The target, a cupin domain-containing protein from Halobacteria: METIQFDALELDAVEQDDPNAHWLAGFPFSSDRPGETTMESTDYTVVYNELDPGAHIGTHRDGSDELLIVLAGTVEAVVGSETATVDAGTLTVIPADTDHTVRNIGSETARMVGLFGAAPVDSTFESEPTLSDGD

The starting binder, a nanobody: EVQLLESGGGEVQPGGSLRLSCAASGFIIKNNDMSWYRQAPGKQREWVSHILIHGMNFYAESVKGRFTISRDNAKNTLYLQMSSLRAEDTAVYYCARKPGSFSGDADVWGQGTLVTVKP

This is the structural model for those sequences.
């Protein structure tokens, strides 16, 4: 049995050309990352994200369905042509190959988990996501 | 010394396929985020794909569904499988190591390999 505390993860800062497109990403469950878990799996990918108020994850689509779980805060999710306000305790299903973006519309850090039934996950972004220090 | 060496470029017909290789030395490719970029004559270098150490692959819209990034950790080699090639894919292709600690600037580049898609 392994347990992982999301708030103890080492996070990578991700940025794009849009100054409002920035987020923190952690990878609590990955077969390729030493020290996050001792389990190896080719079945699932888990991503933990934090968004500052007003920030968003830039528009992208994934090769697998995403189960997006909001742990804290309030976000606006745009999925294809649909828009919803999603707050803590909500699971949102984002279908594969569907353009989506998520923006923090609250005043506190939003915390979210994305679960994918594939490893690796292929994602297509409109602009290059760039890893940087989580200053 | 850290080096990246691309190979596998060449001339191809429209709709054809190529596989680019990027042999890494002086570091372990498994422990680093890696990228492909390309530069067509007279254009700025553009991003093609990232492969992240934790199992996510990112693609630019222009190559979605046609290009696949992968790595062989035993051979310490990064790959770009290109299919359904088009004239606009003609460019010099570069592999790069992306440090996880800086705003997207690659710290190691290969010398590039030329891909020409005939009109």
């Amino acid at each position: 049995m392994e347990t992982i505390q999301f708030d103890a993860l080492e996070l990578d800062a991700v940025e794009q050309d849009d100054p409002n497109a920035h987020w923190l990403a952690g990878f609590p469950f990955s077969s390729d990352r030493p020290g996050e878990t001792t389990m190896e799996s080719t079945d699932y990918t888990v991503v933990y994200n934090e968004l500052d108020p007003g920030a968003h994850i830039g528009t992208h689509r994934d090769g697998s369905d995403e189960l997006l779980i909001v742990l804290a805060g309030t976000v606006e999710a745009v999925v294809g042509s649909e828009t919803a306000t999603v707050d803590a305790g909500t699971l949102t299903v984002i279908p594969a190959d569907t353009d989506h973006t998520v923006r923090n519309i609250g005043s506190e850090t939003a915390r979210m988990v994305g679960l994918f039934g594939a490893a690796p996950v292929d994602s297509t972004f409109e602009s290059e996501p760039t890893l940087s220090d989580g200053d | 010394e850290v080096q990246l060496l691309e190979s596998g470029g060449g001339e191809v017909q429209p709709g054809g396929s190529l596989r680019l290789s990027c042999a890494a030395s002086g570091f372990i490719i498994k422990n680093n985020d890696m990228s492909w970029y390309r530069q067509a004559p007279g254009k700025q270098r553009e991003w093609v794909s990232h492969i992240l150490i934790h199992g996510m692959n990112f693609y630019a819209e222009s190559v979605k569904g046609r290009f696949t990034i992968s790595r062989d950790n035993a051979k310490n080699t990064l790959y770009l499988q290109m299919s359904s090639l088009r004239a606009e894919d003609t460019a010099v292709y570069y592999c790069a190591r992306k440090p996880g600690s800086f705003s997207g600037d690659a710290d190691v580049w290969g010398q590039g390999t030329l891909v020409t898609v005939k009109p």

The site centred on target residues V121 to L131. The binder's CDR2 ran alongside this stretch, with G55, N57 and Y59 hydrogen-bonding backbone to backbone with the target's V121, S123 and F125. Binder residues Y37, W47, H50 and K98 surrounded the target's acidic E128, while H54 and M56 lay against the target's F27. Numbering is sequential along each chain and follows no antibody scheme. All structures and outcomes here were predicted by computation, and none was measured.

Trial 1, N32Y/H54N/N57T, was predicted to be very harmful relative to the start. Binder N32 had made no lasting contact, but H54 had rested on target F27 and R33, and N57 had hydrogen-bonded to target D122. The variant could not be placed reliably on the target, so there were no new contacts to show which edit mattered.

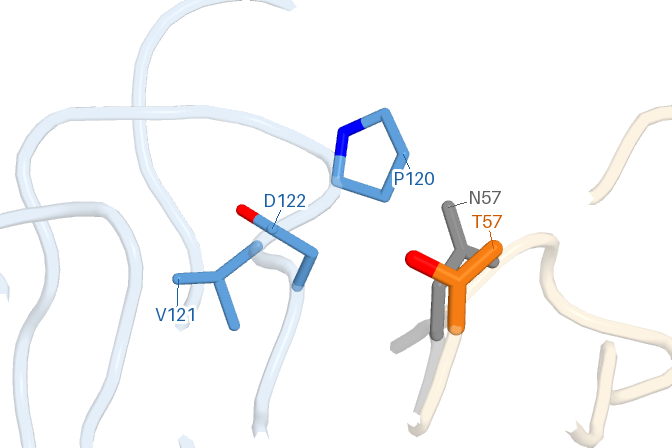
N57T beside target P120, V121 and D122, with the old side chain in gray, the new one in orange and target residues in blue. In every panel, a dashed line is a polar contact in that particular model; some don't hold up in repeat predictions, and the text doesn't count them.

Trial 2, N57D alone, was also predicted to be very harmful, and left the binding geometry uncertain. Aspartate is close to asparagine in shape, but replaces a hydrogen-bond donor with a negative charge. Next to target D122, this probably turned an attraction into a repulsion.

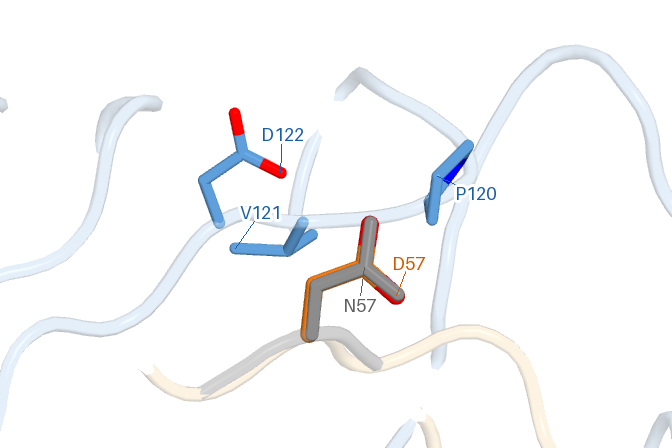
N57D with target P120, V121 and D122.

In trial 3, D33H/H54N/N57T was predicted to be harmful. Binder D33 had only grazed target L131, while the other edits again replaced the side chains that met target F27, R33 and D122. No dependable complex emerged, and the effects could not be separated.

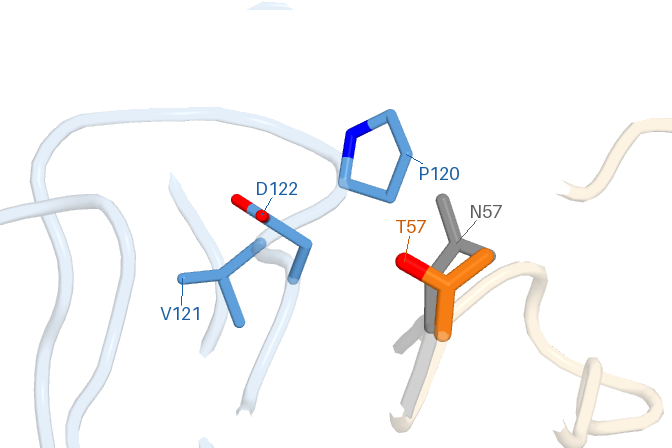
N57T near target P120, V121 and D122.

G100K/S101G, in trial 4, was predicted to be harmful. Both original CDR3 residues had brushed target S132 and D133. Afterwards K100 just reached target D12, and G101 had no stable partner. Binder F102 gained packing against target V14 and P129, and binder S103 against target T130, so the contacts did not readily explain the decline.

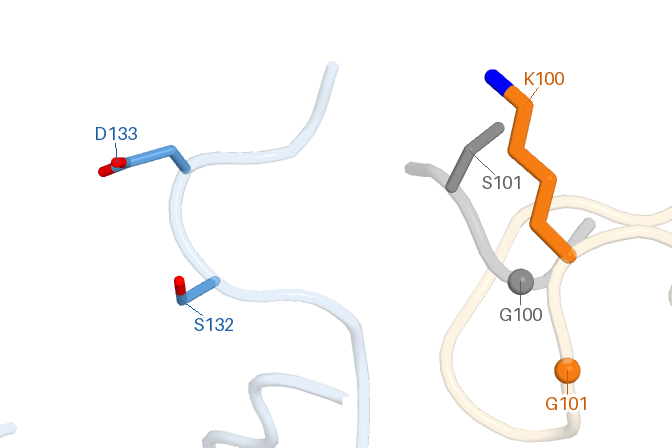
G100K/S101G with target S132 and D133.

Trial 5 combined H54N/F58L/S101I and was predicted to be very harmful. Binder H54 had lain against target F27 and R33, and F58 against target S123, F125 and P129, whereas S101 was peripheral. Losing the ring side chains may have cost packing, but the modelled complex was too uncertain to confirm it.

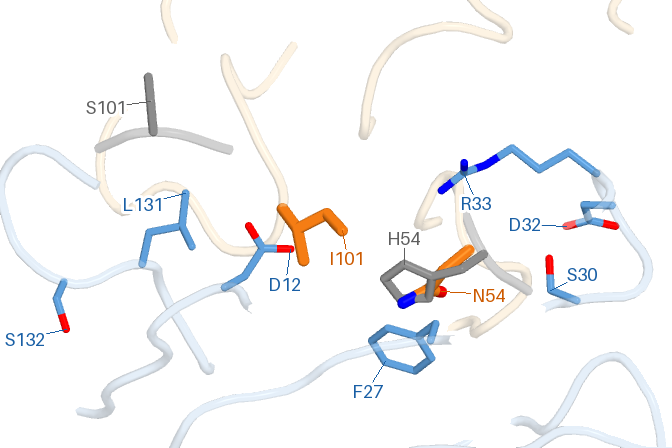
H54N and S101I among target residues including F27, R33, L131 and S132.

The single edit of trial 6, D33E, was predicted to be very harmful. It kept the charge and added one methylene to a binder residue that only skimmed target L131, yet the nanobody no longer had a well-defined placement. So faint a contact did not account for so large an effect.

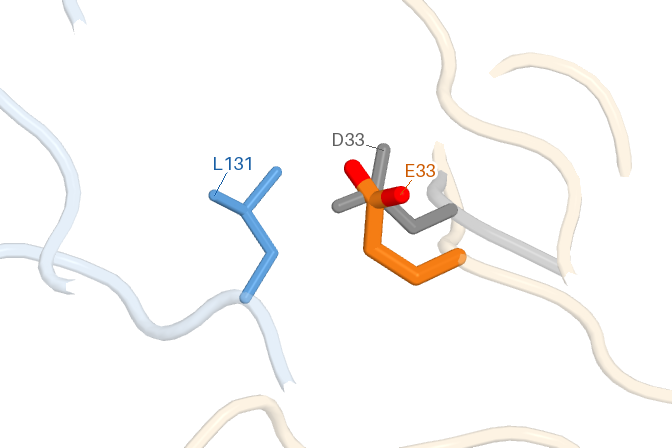
The binder's D33E edit next to target L131.

In trial 7, F58V/Y59I/G104R was predicted to be harmful. The smaller V58 still met target F125 and P129 but no longer S123, while I59 preserved the tyrosine's contacts. R104 gave up the glycine's backbone hydrogen bond to target L131 for a salt bridge to target E15 and packing on T130, and binder K64 paired with target D97. The new charge pairs apparently did not make up for what was lost.

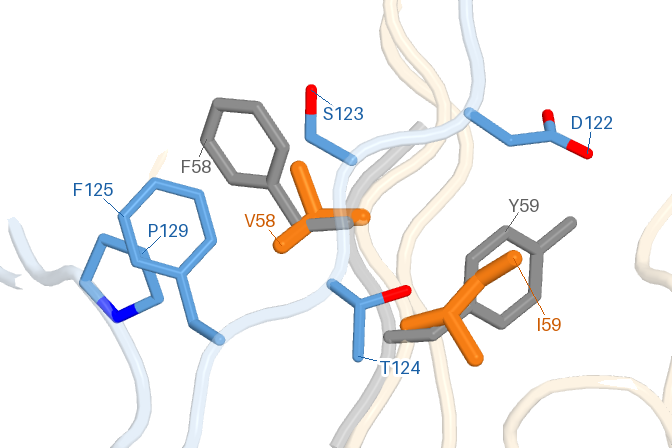
F58V and Y59I along target D122 to F125 and P129.

Trial 8, I53L/S101R/F102Y, was predicted to be helpful and replaced the start as the best design so far. All three positions made only glancing contacts before and after, with L53 near target S30, D32 and R33, and R101 and Y102 near target S132 and D133. Arginine may have suited the acidic surroundings, but the contacts singled out no edit as the cause.

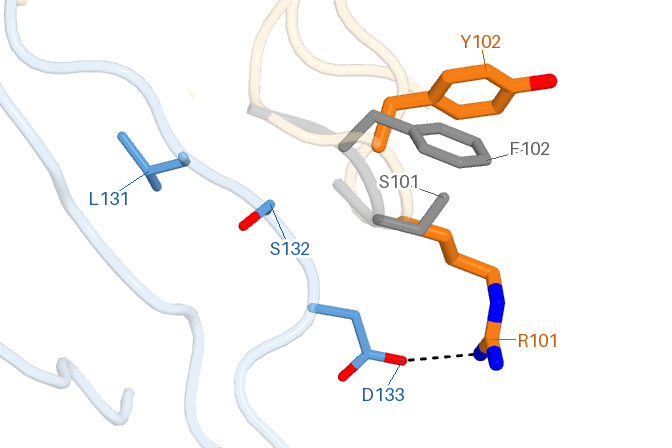
S101R and F102Y near target L131, S132 and D133.

Made on that new background, L53R/N57D in trial 9 was predicted to be very harmful and gave no trustworthy complex. It put a positive charge near target D32 and R33, and again set a carboxylate beside target D122. Given trial 2, N57D may have been enough to cause the loss.

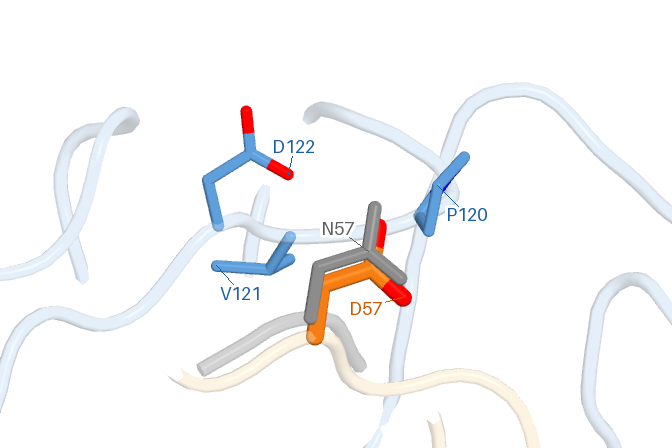
N57D alongside target P120, V121 and D122.

Trial 10, L53I/M56F, was predicted to be helpful, and both edits were carried forward. Binder position 53 returned to isoleucine with the same faint contacts. Where M56 had lain on target F27 and V121 in the preceding design, F56 also reached T45, V47 and F116. A broad, rigid ring plausibly filled this largely hydrophobic patch better than a flexible methionine, although M56F was not tested alone.

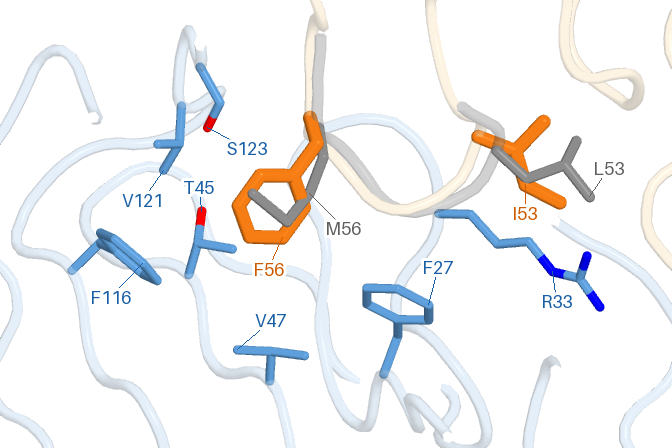
L53I/M56F with target residues including F27, T45, V47, F116 and V121.

G55L/F58A, in trial 11, was predicted to be very harmful. L55 leaned on target F27 but lacked the glycine's backbone hydrogen bond to V121, and binder H54 lost its own contact with F27. A58 retained target F125 but no longer reached S123 or P129. Both backbone pairing and packing had been eroded, and a salt bridge gained between binder R101 and target D12 evidently did not compensate.

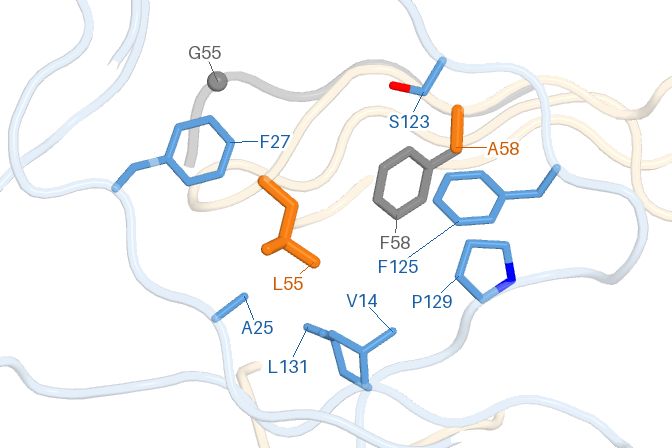
G55L/F58A near target F27, S123, F125 and P129, with the old binder laid onto the new pose.

In trial 12, G55F was predicted to be harmful. The backbone hydrogen bond to target V121 survived, so the contacts offered no direct explanation. Together with trial 11, the result suggested that this binder position favored glycine's small size or backbone freedom.

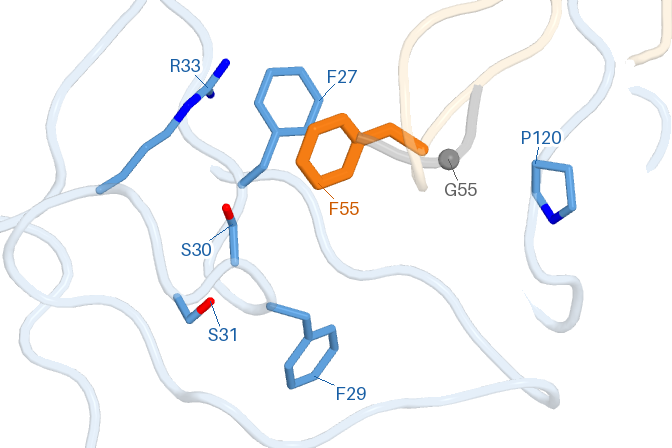
G55F with target residues including F27, F29, R33 and P120.

Trial 13 introduced I53Y/Y59L and was predicted to be very harmful. Y53 only brushed target D12, S30 and R33, and L59 kept both the packing on target D122 and the backbone bonds to S123 and F125. Elsewhere, binder R101 lost the packing it had by then acquired on target E10. These modest changes left the size of the decline unexplained.

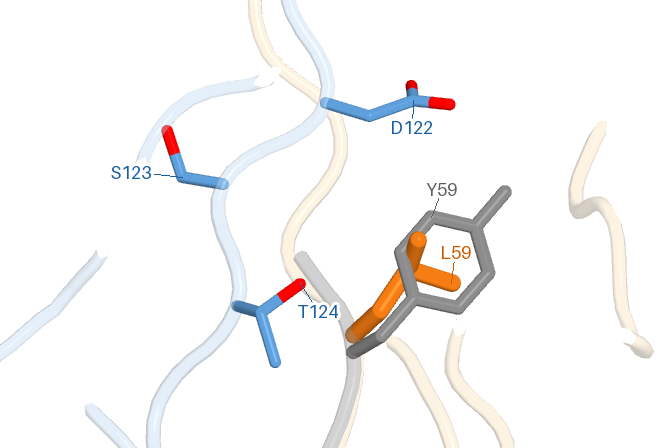
Y59L beside target D122, S123 and T124.

I53Y/N57R/F58L, in trial 14, was likewise predicted to be very harmful. Y53 hydrogen-bonded to target R33, and R57 formed a salt bridge with target D122 while keeping its backbone bonds. However, L58 no longer reached target S123, and binder G55 lost its bond to target V121. Complementary side chains seemed to count for less than a closely fitted CDR2, though no single edit could be blamed.

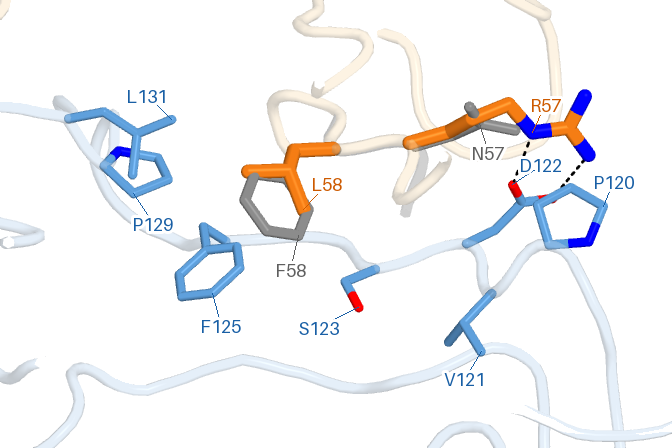
N57R and F58L with target residues including V121, D122, S123 and F125.

In trial 15, K30N/I53L/R101F was predicted to be very harmful. Binder R101 had formed a salt bridge with target E10, whereas F101 merely skimmed an area that included the acidic E10, D12 and D133. Binder N30 lost the lysine's light contact with target D32, and L53 stayed marginal. Removing positive charges near target carboxylates was a plausible cause, especially since L53 had appeared in an improved design before.

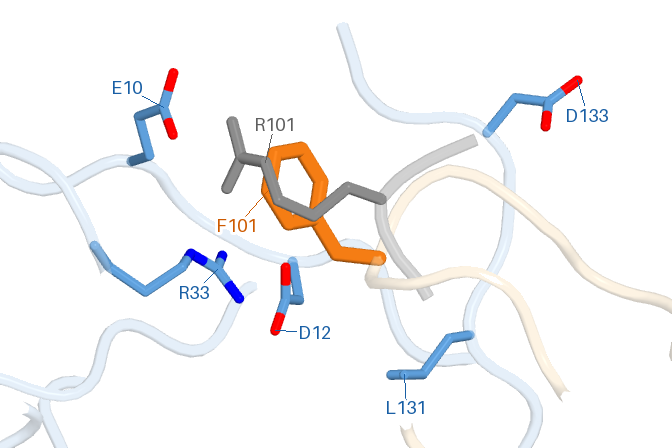
R101F among target E10, D12, R33, L131 and D133.

Trial 16, Y102S, was predicted to be helpful and gave the best design so far. The tyrosine had scarcely reached target D133, and the serine made no persistent contact. Elsewhere, binder K64 gained a salt bridge to target D97. The benefit was therefore probably indirect, perhaps a small change in how the nanobody sat once the bulky ring was gone.

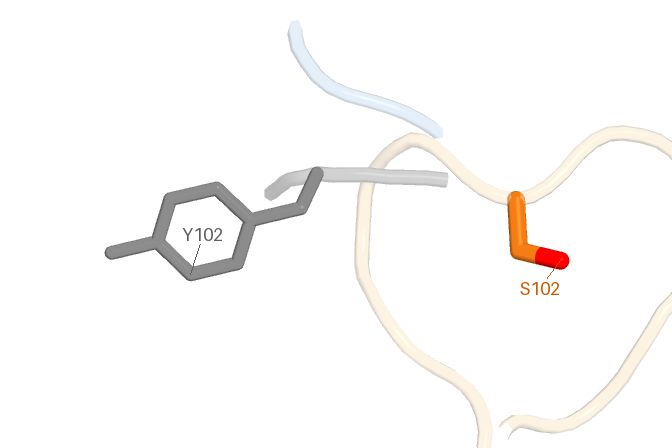
Y102S with the old binder laid onto the new pose and no target residue close enough to be drawn.

Trial 17, I53V/F58T/Y59N, was predicted to be very harmful. V53 lost a faint contact with target D32, T58 no longer packed against target S123, and N59 kept its backbone bonds but not the packing on target D122. Binder H50 also lost its hydrogen bond to the backbone of target P129. The smaller, more polar residues at 58 and 59 probably covered the target strand less well than the aromatic rings had.

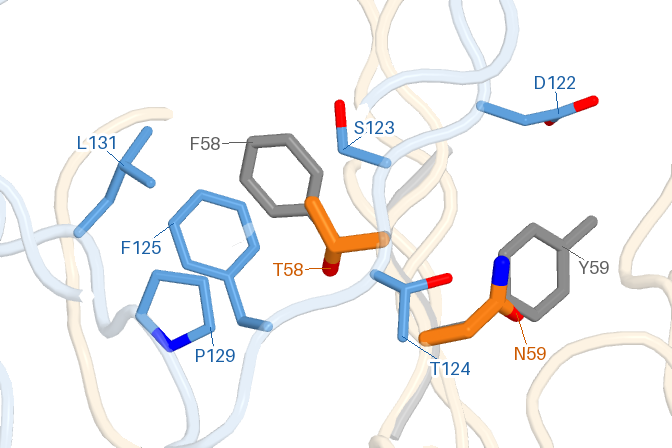
F58T and Y59N along target D122 to F125, P129 and L131.

The best design overall came from trial 16. It differed from the start by M56F/S101R/F102S and was predicted to be far better.

Its sequence: EVQLLESGGGEVQPGGSLRLSCAASGFIIKNNDMSWYRQAPGKQREWVSHILIHGFNFYAESVKGRFTISRDNAKNTLYLQMSSLRAEDTAVYYCARKPGRSSGDADVWGQGTLVTVKP

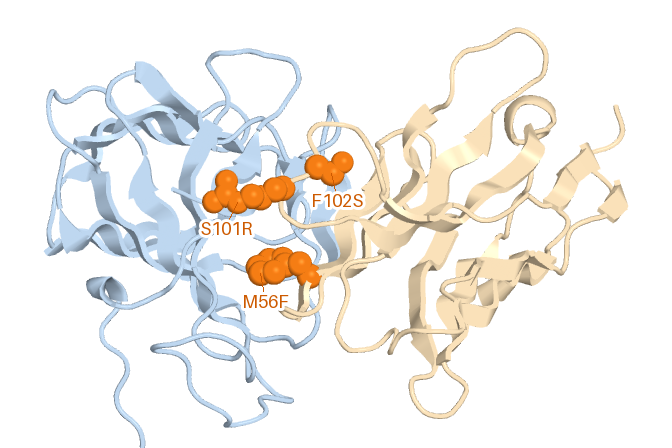
The whole final complex, with the target in pale blue, the binder in pale orange and the side chains that differ from the start as orange spheres.

Against this target, the predictions favored a binder whose CDR2 paired backbone to backbone with the strand from V121 to F125. The preferred binder residues were glycine at 55, phenylalanine at 56 for the hydrophobic patch around target F27, V47 and F116, and asparagine at 57 as a neutral hydrogen-bonding partner for target D122. Aromatic rings at binder 58 and 59 covered the strand, and H54 lay on target F27. Binder Y37, W47, H50 and K98 enclosed target E128, while binder E61 and K64 paired with target R61 and D97, although none of these was varied. In CDR3, the predictions favored arginine at 101, near acidic target residues, and a small serine over tyrosine at 102.

The clearest things to avoid in the binder, each tested alone, were aspartate at 57, a bulky ring at 55 and glutamate in place of D33. Smaller side chains at 58 or 59, asparagine at 54 and loss of the charge at 101 also fared badly in the predictions, but were tried only alongside other edits. Variants that gained salt bridges while giving up backbone hydrogen bonds and aromatic packing were consistently predicted to be worse.